The target was a fungal N-terminal domain-containing protein from Penicillium subrubescens: MSDPTSVAGTAVGVASLGLQVCDKIVSYCQAWRGFDRDIQTLSQKADGLRIPLQWLRGLLANFQAIDIAISKDIEEKLQQIEEVSKRLKEAIAQFASKGSGNTAAIRAQFKKATYPFRKDGLRDMSSDLDSLHLSLHTVLHA

The starting design was a 65-residue minibinder: NDELDNLRFKFDAYREVHRAYRRVYERARREGALSPEEERENERILQEMEQEKQRAKERIERAAQ

Predicted complex (target, then binder):
């Protein structure tokens, strides 16, 4: 009897999680409207991974019946994508909680005033996007 | 240059997924696992991926001038 949480279905779910966090990072960065280099870099990296993750999800879904040769080794590599994506999701939630807001103009001025305290978190998220990119490469060369 | 590095980051990711998709598709064709309709749809998807990859490469080339 096939398991409703099949290997291929799990892989599609992991790719979808990665896509969700990249989309949220882009949306969060757009809310700042500034030209700060750290915000621009974070936004550009997340945006650069959106379409490749959409394609990975499509690859997994379109060839699910073949199971695209997903093995235990591939499942372990997909775990790396999942781990980084969960860290990014938690970081975004922390930023959203601190910046929870009302109108964009008022919140943007508040965000600028608190930006120096957030810059290390932005750099940590940028490093996690580099790790997500590396994990994508690792999975695709399995 | 940060802009160029980010464009290369994007291009590398596009190239990797396109290669993987083509590899898996060609395997599926060899094994007779695809209907003619599925073959047409996946050929369309691969062509779209190639076009997006070429656009990303062109942006790198313009930025590198």
């Amino acid at each position: 009897m096939s398991d409703p949480t099949s290997v291929a279905g799990t892989a599609v779910g992991v790719a979808s999680l990665g896509l969700q966090v990249c989309d949220k990072i882009v949306s969060y960065c757009q809310a700042w409207r500034g030209f700060d280099r750290d915000i621009q870099t974070l936004s550009q990296k997340a945006d650069g991974l959106r379409i490749p993750l959409q394609w990975l999800r499509g690859l997994l879904a379109n060839f699910q019946a073949i199971d695209i040769a997903i093995s235990k080794d591939i499942e372990e590599k997909l775990q790396q994508i999942e781990e980084v994506s969960k860290r990014l999701k938690e970081a975004i939630a922390q930023f959203a909680s601190k910046g929870s807001g009302n109108t964009a103009a008022i919140r943007a001025q508040f965000k600028k005033a608190t930006y120096p305290f957030r810059k290390d978190g932005l750099r940590d998220m940028s490093s996690d996007l580099d790790s997500l990119h590396l994990s994508l490469h690792t999975v695709l060369h399995a | 240059n940060d802009e160029l590095d980010n464009l290369r980051f994007k291009f590398d990711a596009y190239r990797e997924v396109h290669r993987a998709y083509r590899r898996v598709y060609e395997r599926a064709r060899r094994e007779g696992a695809l209907s003619p309709e599925e073959e047409r749809e996946n050929e369309r998807i691969l062509q779209e991926m190639e076009q997006e990859k070429q656009r990303a490469k062109e942006r790198i080339e313009r930025a590198a001038q």

The site was largely helical, with a hydrophobic stretch formed by the target's Pro52, Trp55, Leu59, Phe63 and Leu140 and a polar border that included Arg37, Gln44, His133 and His137. The binder laid its first helix along this surface, while its second helix reached the target's Trp55. All structures and binding outcomes described here came from computation, and none from experiment.

## Mutant 1: A28S

A28S reduced predicted binding relative to the starting design, the first baseline. Ala28, in the binder's first helix, had rested against the target's Phe63. A hydroxyl may have suited that ring less well than a methyl in this background, but the mutant had no reliable pose to confirm it.

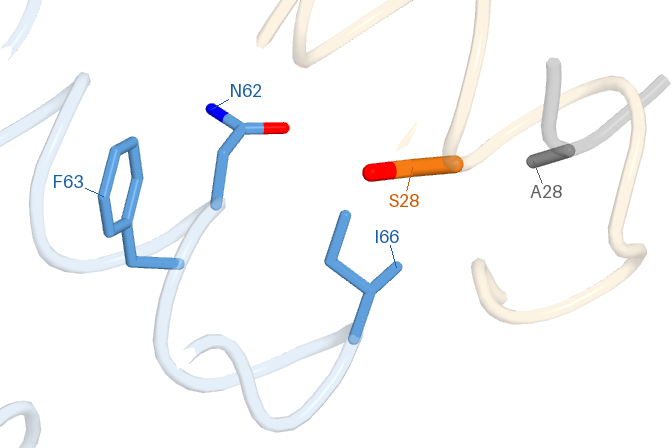
A28S is shown with the old side chain in gray, the new one in orange, and the target's Asn62, Phe63 and Ile66 in blue. Here and below, any dashes link polar atoms that lie close in one sampled model; the discussion ignores those that don't recur across predictions.

## Mutant 2: F9A, E16I, Y25F

Together, F9A, E16I and Y25F were computed to be unfavorable. The binder's Phe9 had lain against the target's Lys45, Leu49 and His133, a span alanine could hardly cover. The other changes removed a hydrogen-bond partner for target His137 and a hydroxyl near target Phe63. The mutant could not be placed confidently, and no single change could be blamed.

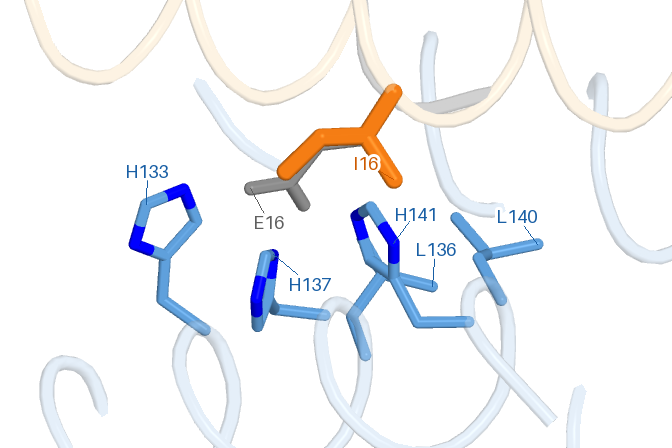
E16I, with the mutant laid onto the earlier pose, is shown near the target's His133, Leu136, His137 and Leu140.

## Mutant 3: Y21M

With Y21M, predicted affinity fell sharply. The binder's Tyr21 had done two jobs, packing against the target's Leu59 and Phe63 and hydrogen-bonding to its Asn62. Methionine offers neither ring nor hydroxyl, which may explain why no convincing pose emerged.

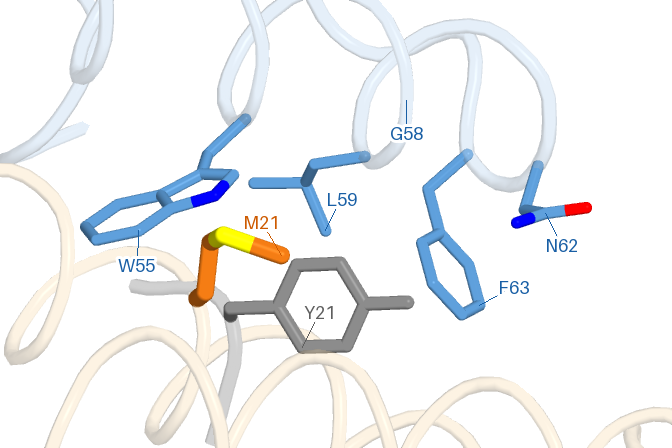
Y21M is shown among the target's Trp55, Leu59, Asn62 and Phe63.

## Mutant 4: E16I

E16I alone greatly improved predicted binding, and this mutant became the baseline. The binder's Glu16 had hydrogen-bonded to the target's His137, whereas isoleucine packed against both that histidine and the neighboring Leu136. The pose shifted: binder Asp12 now hydrogen-bonded to target His137 and touched target His133, which also bonded to the backbone of binder Phe9.

The binder seemed to have gained nonpolar packing while passing the polar role to a neighbor. By implication, mutant 2 had suffered from F9A, Y25F or both.

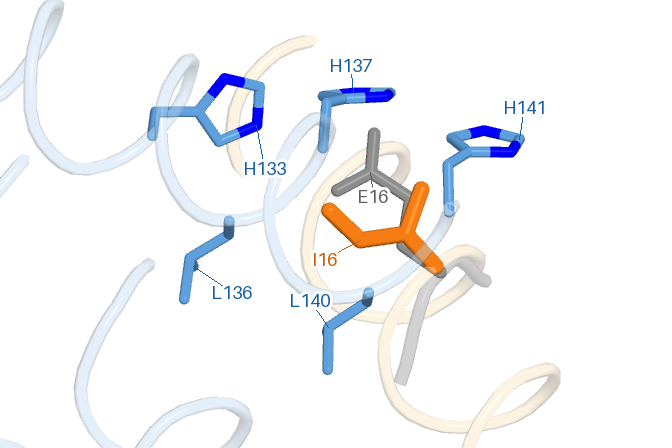
E16I is shown beside the target's His133, Leu136, His137 and Leu140.

## Mutant 5: N6L, D12H, M49E

The combination of N6L, D12H and M49E was predicted to be strongly deleterious, and gave no dependable pose. Leucine could not reproduce the side-chain hydrogen bond from binder Asn6 to target Gln44, and replacing binder Asp12 endangered its bonds to target His133 and His137. M49E put a charge where methionine had met the target's Trp55. Any of these could have contributed.

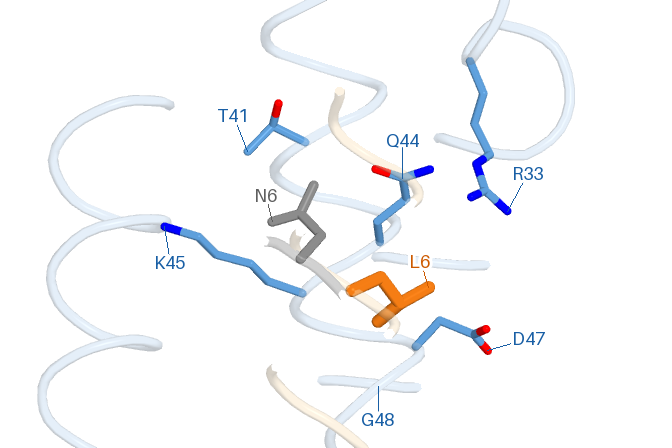
N6L, with the mutant overlaid on the earlier pose, is shown near the target's Thr41, Gln44 and Lys45.

## Mutant 6: F9L, A20V, M49Y

The modelled interface deteriorated badly with F9L, A20V and M49Y. These changes removed the ring lying against the target's Lys45, Leu49 and His133, and added bulk beside its Leu140 and Trp55. Lost packing or crowding were both plausible, but the pose was too uncertain to tell.

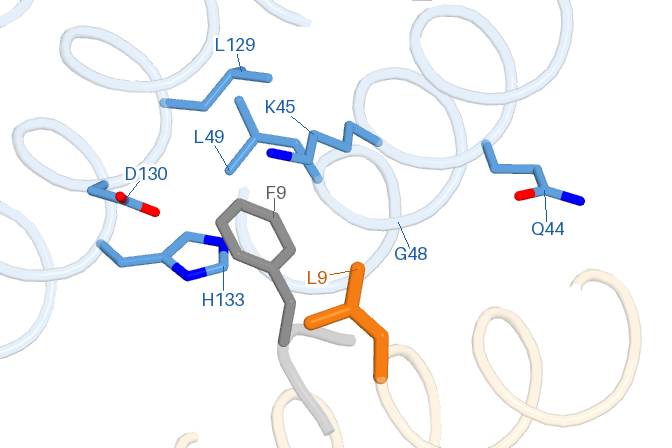
F9L is shown with the target's Lys45, Leu49, Leu129 and His133.

## Mutant 7: E52V

E52V greatly reduced predicted binding. Glu52, in the binder's second helix, had leaned on the target's Trp55. Valine is more hydrophobic, but also shorter and less suited to a helix, so it may have lost reach or disturbed the fold. No trustworthy pose was available to check either idea.

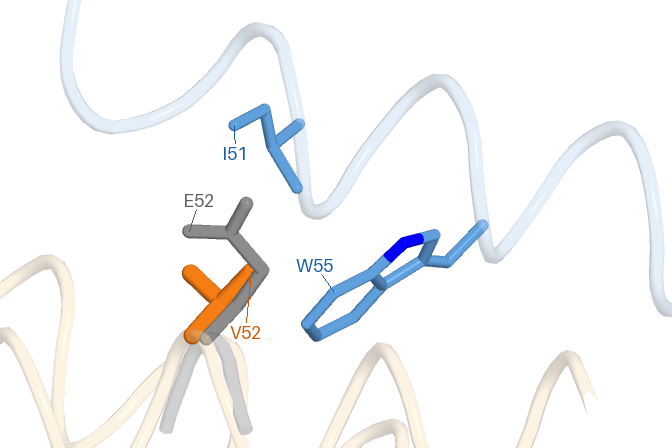
E52V, with the mutant placed on the earlier pose, is shown beside the target's Ile51 and Trp55.

## Mutant 8: I16F, Y25H, I45P

Predicted affinity fell steeply with I16F, Y25H and I45P, and the binder's placement became uncertain. Phenylalanine may have crowded the target's Leu136 and His137, while histidine offered its Phe63 a smaller, more polar partner. Binder Ile45 had only grazed target Asn62, but proline there risked breaking the second helix.

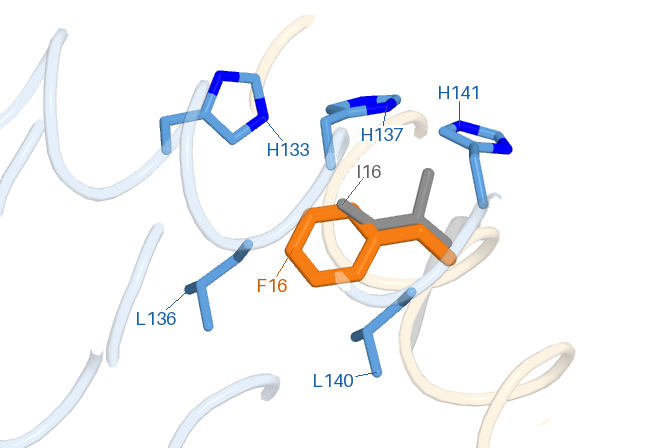
I16F is shown near the target's Leu136, His137 and Leu140.

## Mutant 9: Y14I, I16E, M49Q

Y14I, I16E and M49Q were jointly computed to be highly unfavorable, with no credible pose. I16E undid the earlier gain, and Y14I removed a ring that had covered the target's Ile51, Pro52 and Trp55. Either could have masked the effect of M49Q, which also lay at that tryptophan.

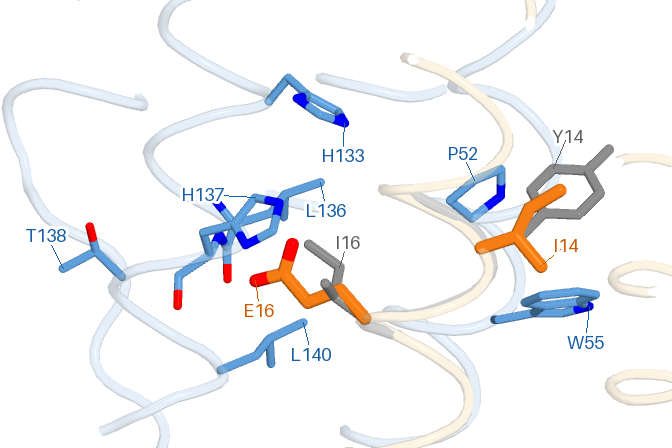
I16E and Y14I, with the mutant laid onto the earlier pose, are shown with the target's Pro52, Trp55, Leu136 and His137.

## Mutant 10: Y21S

Y21S was predicted to be severely deleterious and left the pose unresolved. Serine kept a hydroxyl, but was probably too short to reach the target's Asn62 or cover its Leu59 and Phe63. Taken with Y21M, this suggested that the position needed more than hydrophobicity or a hydroxyl alone.

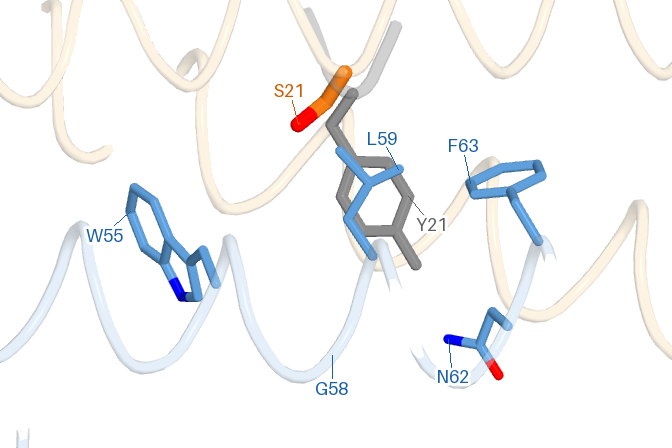
Y21S is shown facing the target's Leu59, Asn62 and Phe63.

## Mutant 11: A33K

A33K left predicted binding essentially unchanged and was not kept. Binder residue 33 sat in a loop and made no lasting contact with the target as either alanine or lysine, so the added charge presumably had little to act on.

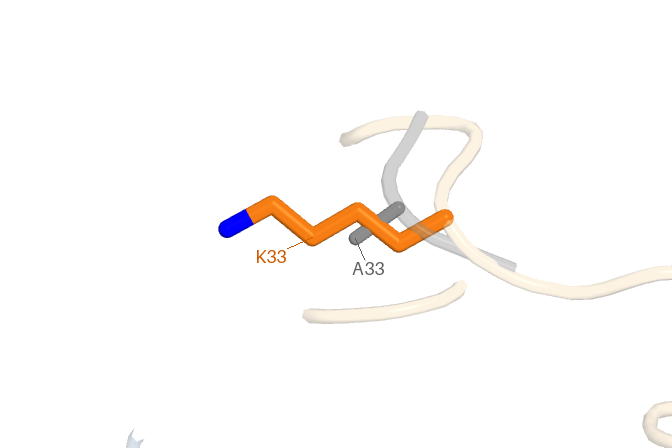
A33K is shown with no target residue close enough to draw.

## Mutant 12: N42H

N42H was predicted to be roughly neutral. Asn42, in the binder's second helix, had touched the target's Phe63, and histidine reached its Asn62 as well. Binder Arg23 also gained a hydrogen bond to the backbone of target Ala142. The extra contacts brought no clear benefit, and the baseline stood.

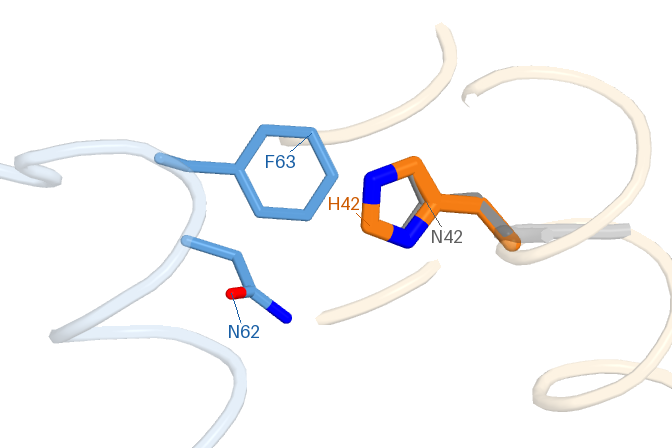
N42H is shown next to the target's Asn62 and Phe63.

## Mutant 13: N6H, D12H, R19L

With N6H, D12H and R19L, the modelled interface deteriorated markedly. Binder His6 still hydrogen-bonded to target Gln44, through that residue's backbone, and binder position 19 had no persistent contact before or after. The clearest loss was at binder Asp12, whose bonds to target His133 and His137 gave way to a glancing touch on the former. That made D12H the likeliest cause, though it was never tested alone.

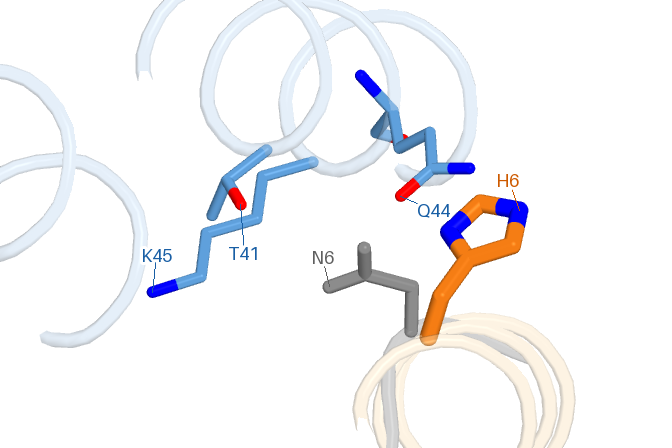
N6H is shown with the target's Thr41, Gln44 and Lys45.

## Mutant 14: A28S, N42H, M49Q

With A28S, N42H and M49Q, predicted affinity rose, and all three joined E16I in the baseline. Binder Ser28 kept the contact with target Phe63, binder His42 touched target Asn62 and Phe63, and binder Gln49 stayed against target Trp55. Meanwhile, binder Ile16 lost touch with target Leu136.

These contacts did not readily explain the gain. A28S had been unfavorable in the starting design and N42H neutral alone, so the benefit could have come from M49Q or from the combination.

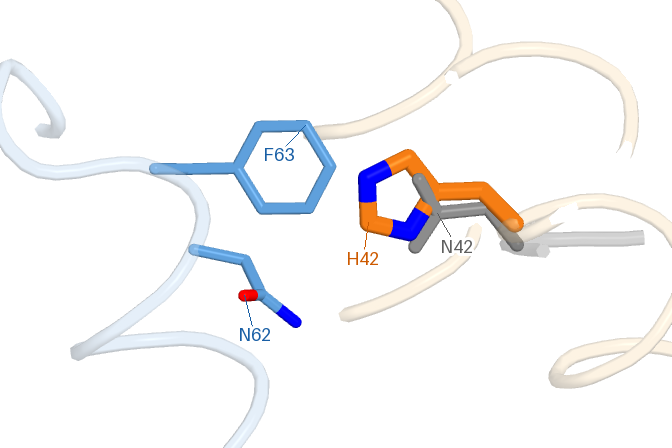
N42H is shown alongside the target's Asn62 and Phe63.

## Mutant 15: Q49L

Q49L was computed to be very unfavorable, and no well-defined pose remained. The binder's Gln49 had lain against the target's Trp55, as methionine had before it. Both are long and flexible, so leucine, which branches nearer the backbone, may have fitted the indole poorly despite being hydrophobic.

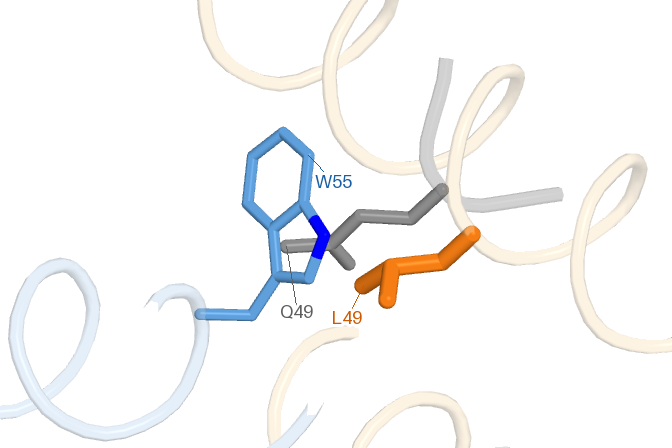
Q49L is shown beside the target's Trp55.

## Mutant 16: N6S, Y21M, V24L

Predicted binding was much reduced by N6S, Y21M and V24L. The binder's Ser6 and Leu24 kept their predecessors' partners. Its Met21, however, lay against target Trp55 and Leu59, giving up target Asn62 and Phe63, and binder Ser28 also lost that phenylalanine. A hydrogen bond gained between binder Asp12 and target His133 did not compensate. Y21M was the main suspect, having been deleterious alone.

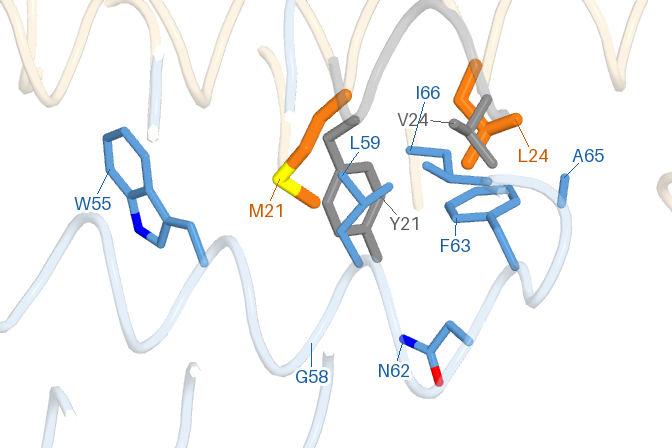
V24L and Y21M are shown among the target's Trp55, Leu59, Asn62, Phe63 and Ile66.

## Mutant 17: F9V, R23E, Q49R

F9V, R23E and Q49R caused a large fall in predicted affinity. The binder moved, losing the salt bridge from its Asp2 to target Arg37 and the hydrogen bond from its Asn6 to target Gln44. Binder Val9 now met target Gln20 and Lys24, and binder Glu23 merely brushed target Ala96. Binder Arg49 bonded to the backbone of target Ala31 but sat near the like-charged target Arg33. Which change drove the move was unclear.

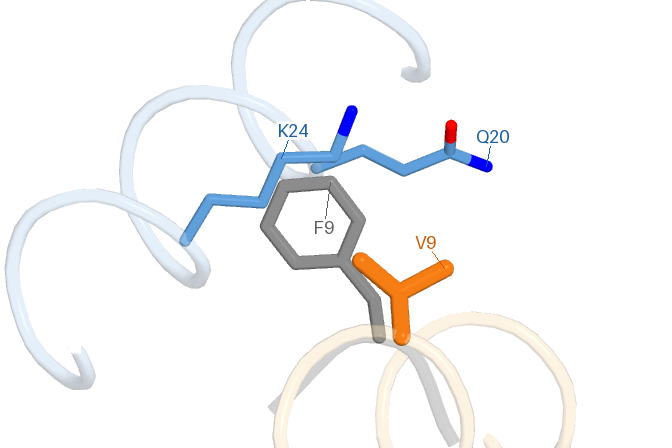
F9V, with the old binder laid onto the new pose, is shown near the target's Gln20 and Lys24.

## The resulting design

The best design was mutant 14, which carried E16I, A28S, N42H and M49Q and had a confidently modelled interface, with predicted binding greatly improved over the start: NDELDNLRFKFDAYRIVHRAYRRVYERSRREGALSPEEEREHERILQEQEQEKQRAKERIERAAQ

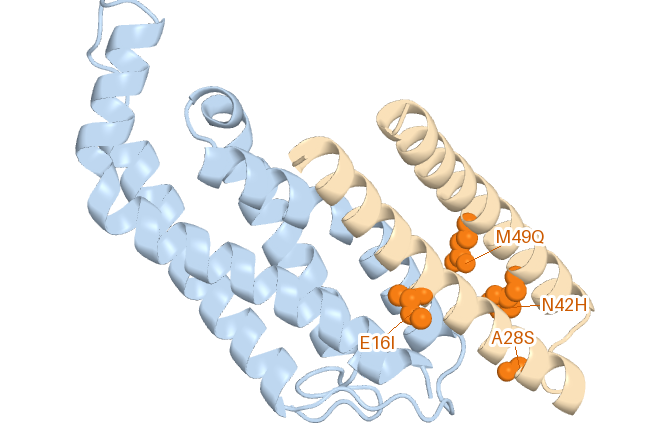
The whole final complex is shown with the target in pale blue, the binder in pale orange and the side chains that differ from the start as orange spheres.

The predictions favored a first helix presenting aromatic side chains at binder positions 9, 14 and 21, against the target's Leu49, Trp55 and Phe63 respectively. Tyrosine at 21 had the most direct support. The binder's Ala13, Val17, Ala20 and Val24 filled out this nonpolar face. The clearest gain came from isoleucine at binder position 16, with aspartate at 12 serving the target's histidines. On the binder's second helix, long, flexible Gln49 and Glu52 were favored against target Trp55, while binder Ser28 and His42 were supported only as part of a combination.

The predictions argued against restoring glutamate at binder position 16, shrinking its Tyr21 or, less certainly, replacing its Phe9 or Asp12. They also disfavored leucine at binder position 49 and valine at 52, where reach and shape appeared to matter more than added hydrophobicity.